Interviewer: The target is the MAM domain of rabbit zonadhesin: PQCVFEDAAHPFCDWLQASEDGGRWAWTDKDMLAQERSLMRESPHTGHHYIYLEADKFSRPGQSVRLVSRPFCAPGDVCVEFSYHMYGLGEGTTLQFLLGSPAGSTPVSLWNRVGSQSPDWLNASVTIPSGHQQPMQLVFEAIRGSNTAFVVAMSFILINHGTCHV

The starting binder is this nanobody: QVQLVETGGGLVQPGGSLRLSCTASGFSVKDNHMNWVRQAPGKGLEWLSSILDNLDITLYADSVKGRFTISRDNAKNTLYLQMNSLQPDDTAVYFCAKRNFQLFGRDSYYWGQGTQVTVSS

Predicted structure:
Amino acid sequence: PQCVFEDAAHPFCDWLQASEDGGRWAWTDKDMLAQERSLMRESPHTGHHYIYLEADKFSRPGQSVRLVSRPFCAPGDVCVEFSYHMYGLGEGTTLQFLLGSPAGSTPVSLWNRVGSQSPDWLNASVTIPSGHQQPMQLVFEAIRGSNTAFVVAMSFILINHGTCHV
Amino acid sequence: QVQLVETGGGLVQPGGSLRLSCTASGFSVKDNHMNWVRQAPGKGLEWLSSILDNLDITLYADSVKGRFTISRDNAKNTLYLQMNSLQPDDTAVYFCAKRNFQLFGRDSYYWGQGTQVTVSS
């Protein structure tokens, strides 16, 4: 279920969104956004597009949007790699990587970041060990913090067999 | 079976304080997004505060920021709302609410029965 967010016909590939109220991940070309968003400090290191949280469309702090993969099976370990950008003034703004399932049980949090991280784009890698319930669904959840003057963005999600090598 | 029971409401003078409690059963408060919400007479629901699952991240509505504090005691499986500097327009039924995570679509919430807070001279 990898996605590099570069296909204008399917900007989220086959990932699906779930959101409260009006908030959503939005897709954009990095050249067009650079002149409109004073808080975006750097373009992604790879590619021409990214997705970002439209936090001002939420009616209150604590509301969230999710990007959810199609269900898939992996009998062994899986390495999930992604790039993210979190920068600005909003306290409590959160990006989470969760492991869910179609059975609807409570997802397991595997990785999170809260608040401003860096003016530059960062990479993360997370190993999902074998033994989790199958099939799996990957979830990226962004949660609006106290202030919408905050960028939360992602530019790729890559999935490989085996343990992450870094 | 999910249950939420709010206690600690009552009558208080303007400027006073109250601490509300919400005892949970059927789930762990530490593993869930927990919320305080109120409903003033004749009005709709107003979100006040959240504490995020497995995180100590707290969020507040502007109307209560600086006066109210959300917290939890995971050993007692209890959510708290400390309310200070209460004013008459804080009069409402106060509910705690648990987010039911949905992979697709909109989340739903379990609600307690609520506890009445009345701020009056």

How does it sit?

Designer: Every structure and binding outcome here is computed, not measured. Numbering runs sequentially along each chain, without an antibody scheme.

Framework W47 rests against target R60 and P61. In CDR2, L52, I57 and L59 cover a patch including target I143, V114 and P61. In CDR3, F101 and F104 lie on largely hydrophobic surface, while R99, R106 and D107 form salt bridges with target E141, D21 and R66, respectively.

Interviewer: Binder F104 touches target L16 and V68. How does F to L at position 104 compare with the start?

Designer: It is predicted to bind more tightly and becomes the baseline. Leucine keeps both contacts and may fit this nonpolar strand surface more comfortably.

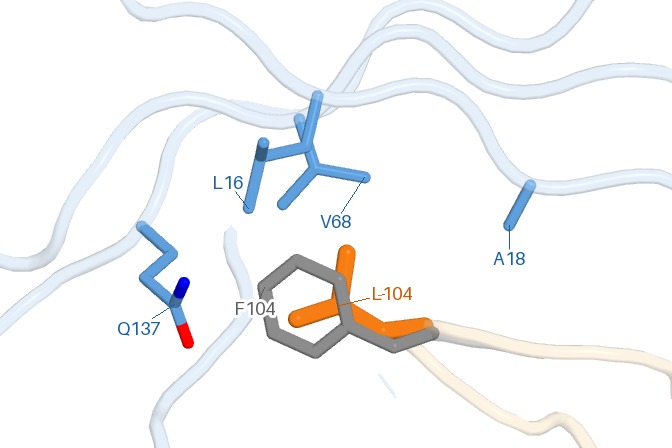
F to L at position 104, with the old side chain gray, the new one orange, and target L16, A18, V68 and Q137 blue. These views use one predicted model apiece and draw its polar contacts as dashes; some don't hold up in repeat predictions, and the text doesn't count them.

Interviewer: Binder I57 lies against target G92 and V114, while R106 now only grazes target S19, E20 and D21. Would I to V at position 57 with R to P at position 106 be preferred?

Designer: Yes, predicted binding improves, and both carry forward. V57 keeps the same partners, and P106 brushes target S19. Proline may stiffen CDR3, but neither substitution can be credited alone.

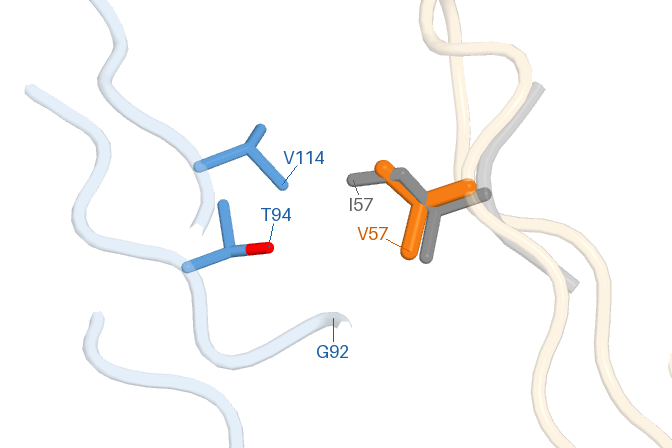
I to V at position 57, with target G92, T94 and V114.

Interviewer: Binder L59 contacts target P61 and G145, and Y109 hydrogen-bonds to target E20. Can I order L to I at position 59 with Y to V at position 109 without losing binding?

Designer: No, predicted binding drops sharply, so the baseline stays. The variant has no reliable placement. Altered branching or the missing hydroxyl could be responsible.

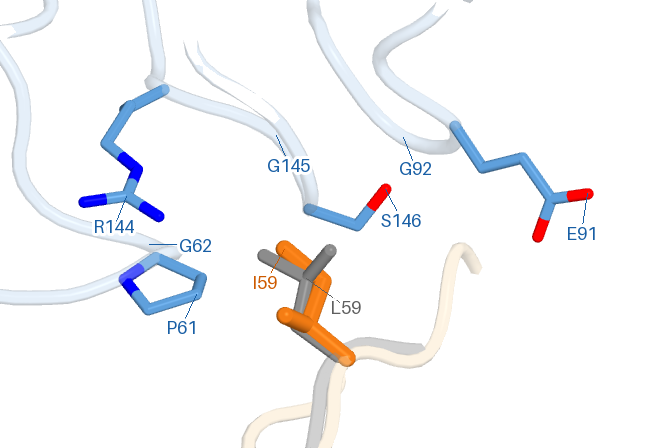
L to I at position 59, overlaid on the baseline pose near target P61 and G145.

Interviewer: Binder L52 rests on target I143. With L to W at position 52, would binding suffer?

Designer: Yes, severely in the prediction, so leucine stays. No dependable pose emerges; tryptophan is plausibly too bulky against this strand.

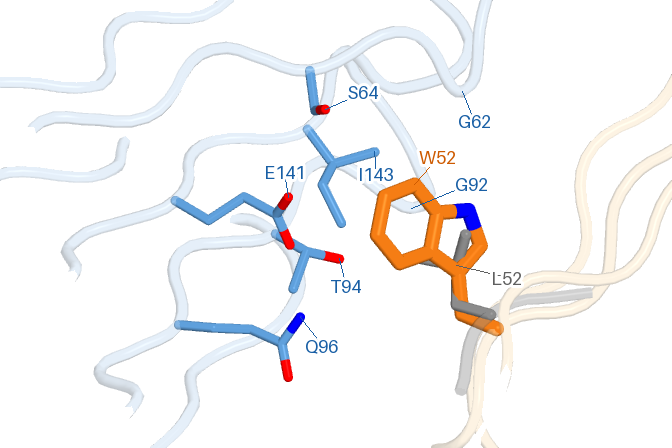
L to W at position 52, overlaid on the baseline pose near target E141 and I143.

Interviewer: Binder L103 touches target V68 and Q137. Would L to H at position 103 raise or lower binding?

Designer: It is expected to lower it, and L103 remains. Histidine still meets target V68 and hydrogen-bonds to Q137, but that bond may not repay the cost of partly burying a polar ring.

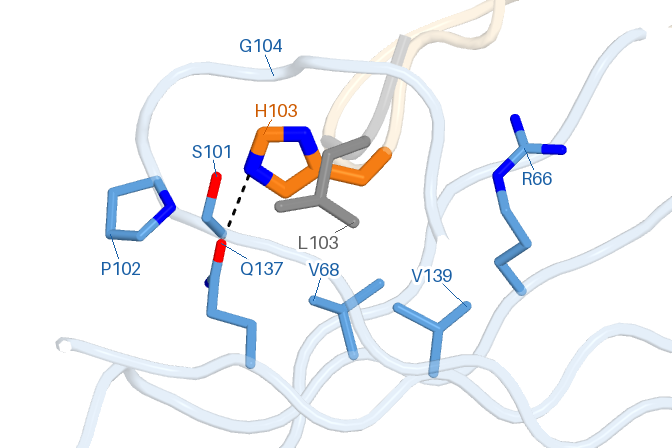
L to H at position 103, with target V68, Q137 and V139.

Interviewer: Binder D53 skims target Q96, and V57 contacts target G92 and V114. How does D to S at position 53 with V to F at position 57 compare?

Designer: Modelled binding is far weaker, and neither is kept. S53 still skims target Q96, while F57 adds target E91 to its partners. These contacts don't explain the loss or show which substitution causes it.

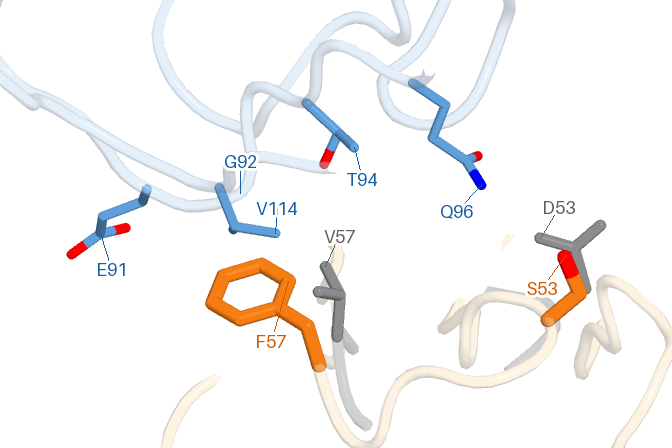
V to F at position 57 and D to S at position 53, with target E91, G92, Q96 and V114.

Interviewer: Binder L59 meets target P61 and G145, and L103 meets target V68 and Q137. Would L to K at position 59 with L to R at position 103 be preferred?

Designer: No, the baseline is predicted to bind far better and stands. The variant's pose is uncertain. Both substitutions put charge where leucine packed, and either could be costly.

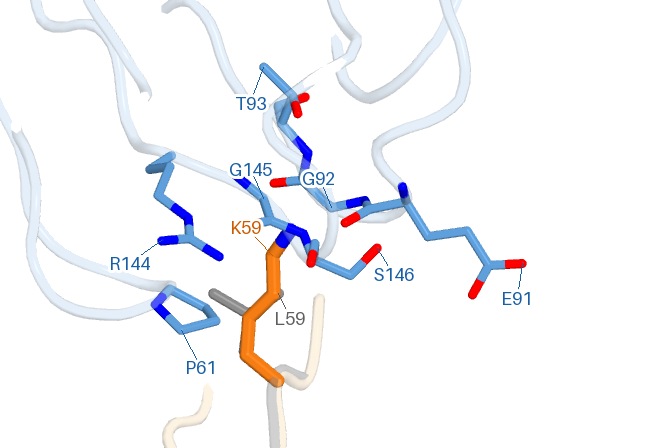
L to K at position 59, overlaid on the baseline pose near target P61, E91 and G145.

Interviewer: Binder Q102 makes a backbone hydrogen bond to target R66. Can I safely order Q to Y at position 102?

Designer: Yes, binding is expected to hold steady, though the baseline keeps glutamine. The bond persists, presumably because it doesn't depend on this side chain.

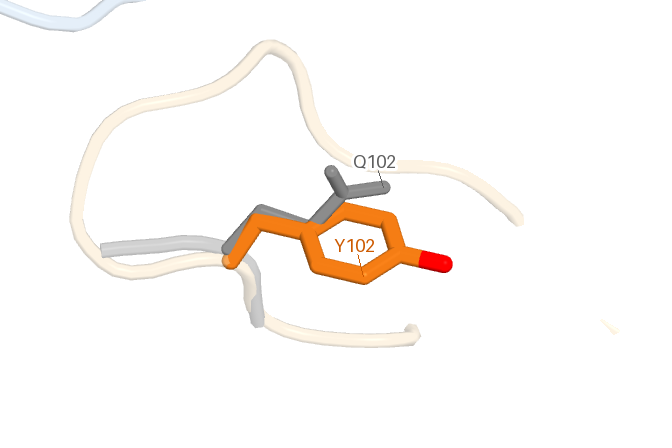
Q to Y at position 102, with no target residue near enough to draw.

Interviewer: Binder L104 lies on target L16 and V68. Would binding suffer with L to Y at position 104?

Designer: No, it is predicted to stay about level, and leucine remains. Tyrosine keeps target L16 and trades V68 for a hydrogen bond to Q137, which loses its contact with binder L103. Those changes may cancel, so an aromatic ring can be accommodated here.

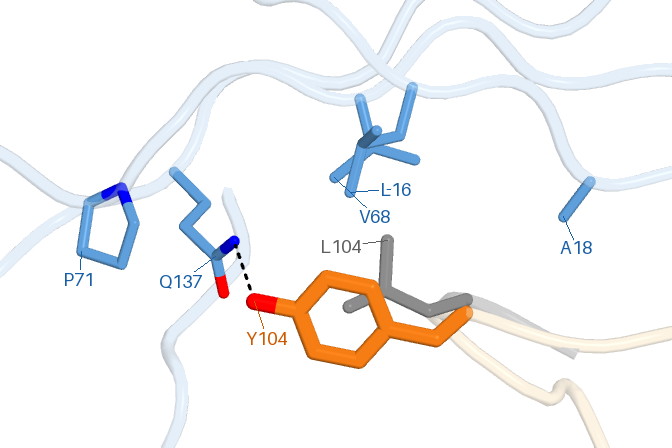
L to Y at position 104, with target L16, V68 and Q137.

Interviewer: Binder L55 only brushes target T94, Q96, N112 and V114. Would L to T at position 55 raise or lower binding?

Designer: Raise it, by the prediction, and T55 joins the baseline. It settles against target V114, while binder N54 gains a hydrogen bond to target Q96 and contact with S109. A shorter side chain may let CDR2 seat more closely.

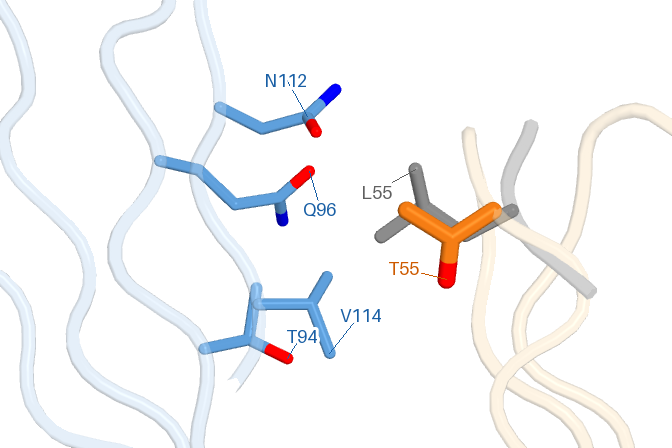
L to T at position 55, with target T94, Q96, N112 and V114.

Interviewer: Binder D53 now hydrogen-bonds to target Q96, near like-charged E141. Binder R99 hydrogen-bonds to target S64 and pairs with E141, near like-charged R66. How does D to R at position 53 with R to Y at position 99 compare?

Designer: Computed binding is much weaker, so both are dropped. R53 takes over the salt bridge to target E141, and Y99 contacts target E20 and hydrogen-bonds to R66. Binder H33 and D107 gain hydrogen bonds, but binder N54 and G105 lose theirs to target Q96 and R66. The original polar network may fit better despite its like charges, though this round can't separate the substitutions.

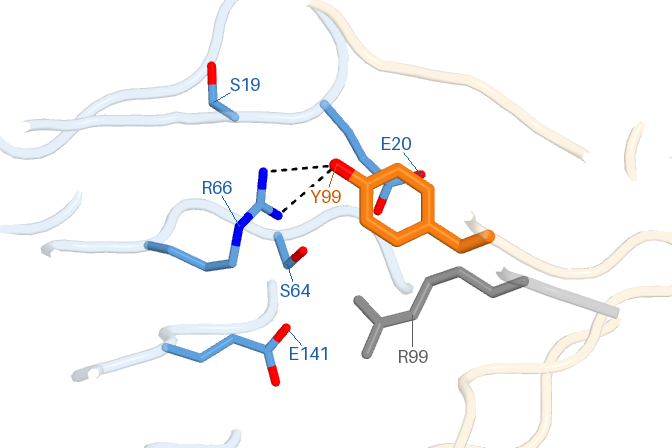
R to Y at position 99, with target E20, S64, R66 and E141.

Interviewer: Binder T55 touches target V114. Would T to V at position 55 be preferred?

Designer: No, neither is predicted to bind better, so threonine stays. Valine also reaches target T94 and N112. The similar result suggests compact shape matters more than the hydroxyl.

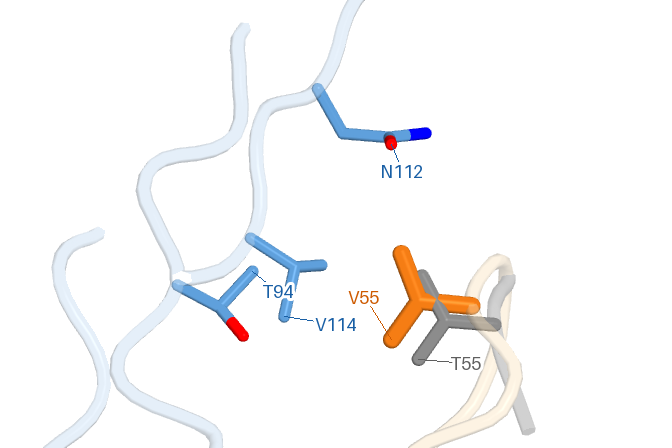
T to V at position 55, with target T94, N112 and V114.

Interviewer: Binder F101 sits against target R66, L98 and P107. Can I order F to Y at position 101 without worry?

Designer: No, binding is expected to drop, and F101 stays. Tyrosine loses target L98, although binder L103 gains a backbone hydrogen bond to target R66. The hydroxyl may push the ring off its hydrophobic seat.

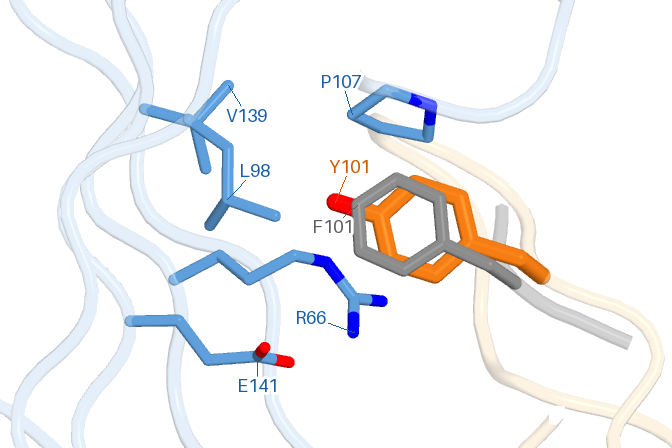
F to Y at position 101, with target R66, L98 and P107.

Interviewer: Given binder L103's contacts with target V68 and Q137, would L to V at position 103 hurt binding?

Designer: No, modelled binding holds steady, and the baseline is unchanged. Valine keeps only target V68, suggesting that nonpolar contact there matters more than reaching Q137.

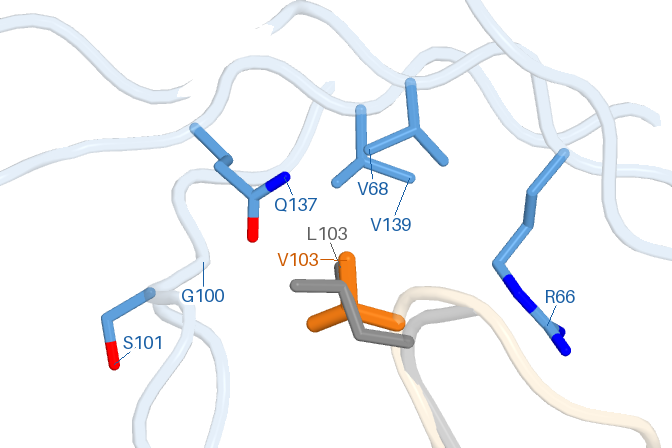
L to V at position 103, with target V68, Q137 and V139.

Interviewer: Binder L59 spans target P61 and G145. Would L to V at position 59 raise or lower binding?

Designer: It is predicted to lower it greatly, so leucine stays. Valine retains target P61 but loses G145, probably because it is too short to bridge the two loops.

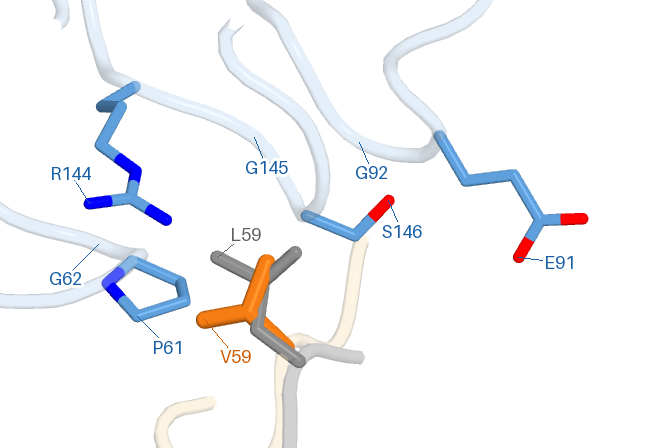
L to V at position 59, with target P61, R144 and G145.

Interviewer: Binder N54 hydrogen-bonds to target Q96 and touches S109, while binder Y109 hydrogen-bonds to target E20 and R60. How does N to D at position 54 with Y to F at position 109 compare?

Designer: Predicted binding is far weaker, and neither carries forward. D54 merely grazes target S109, and F109 scarcely reaches target E20. Each substitution removes a hydrogen-bond donor, so either or both may be responsible.

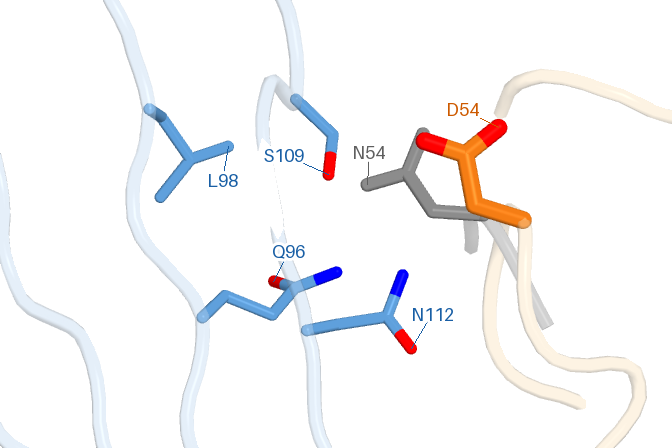
N to D at position 54, with target Q96, L98, S109 and N112.

Interviewer: Which design ranks best overall?

Designer: The one with F to L at position 104, I to V at position 57, R to P at position 106 and L to T at position 55. It has a confidently modelled interface and is predicted to bind far better than the start: QVQLVETGGGLVQPGGSLRLSCTASGFSVKDNHMNWVRQAPGKGLEWLSSILDNTDVTLYADSVKGRFTISRDNAKNTLYLQMNSLQPDDTAVYFCAKRNFQLLGPDSYYWGQGTQVTVSS

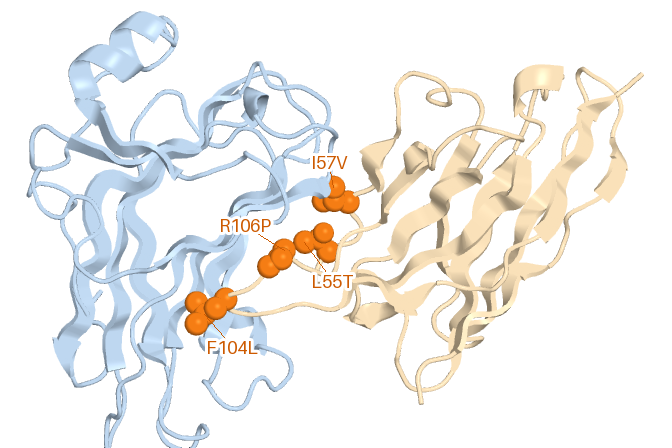
The final complex, with the target pale blue, the binder pale orange and side chains differing from the start as orange spheres.

Interviewer: What does this target want from a binder?

Designer: The predictions favor closely sized side chains in CDR2: leucine at 52 against target I143, leucine at 59 spanning target P61 and G145, and compact threonine or valine at 55 beside target V114. In CDR3 they favor phenylalanine at 101, leucine or valine at 103, and leucine or tyrosine at 104, while 102 accepts glutamine or tyrosine.

Binder V57 and P106 are supported only as a pair. Keeping the polar contacts of binder D53, N54, R99 and Y109 also looks favorable, though that evidence comes from paired substitutions. The predictions argue against tryptophan's bulk at 52, shortening 59, adding a hydroxyl at 101 and placing histidine at 103.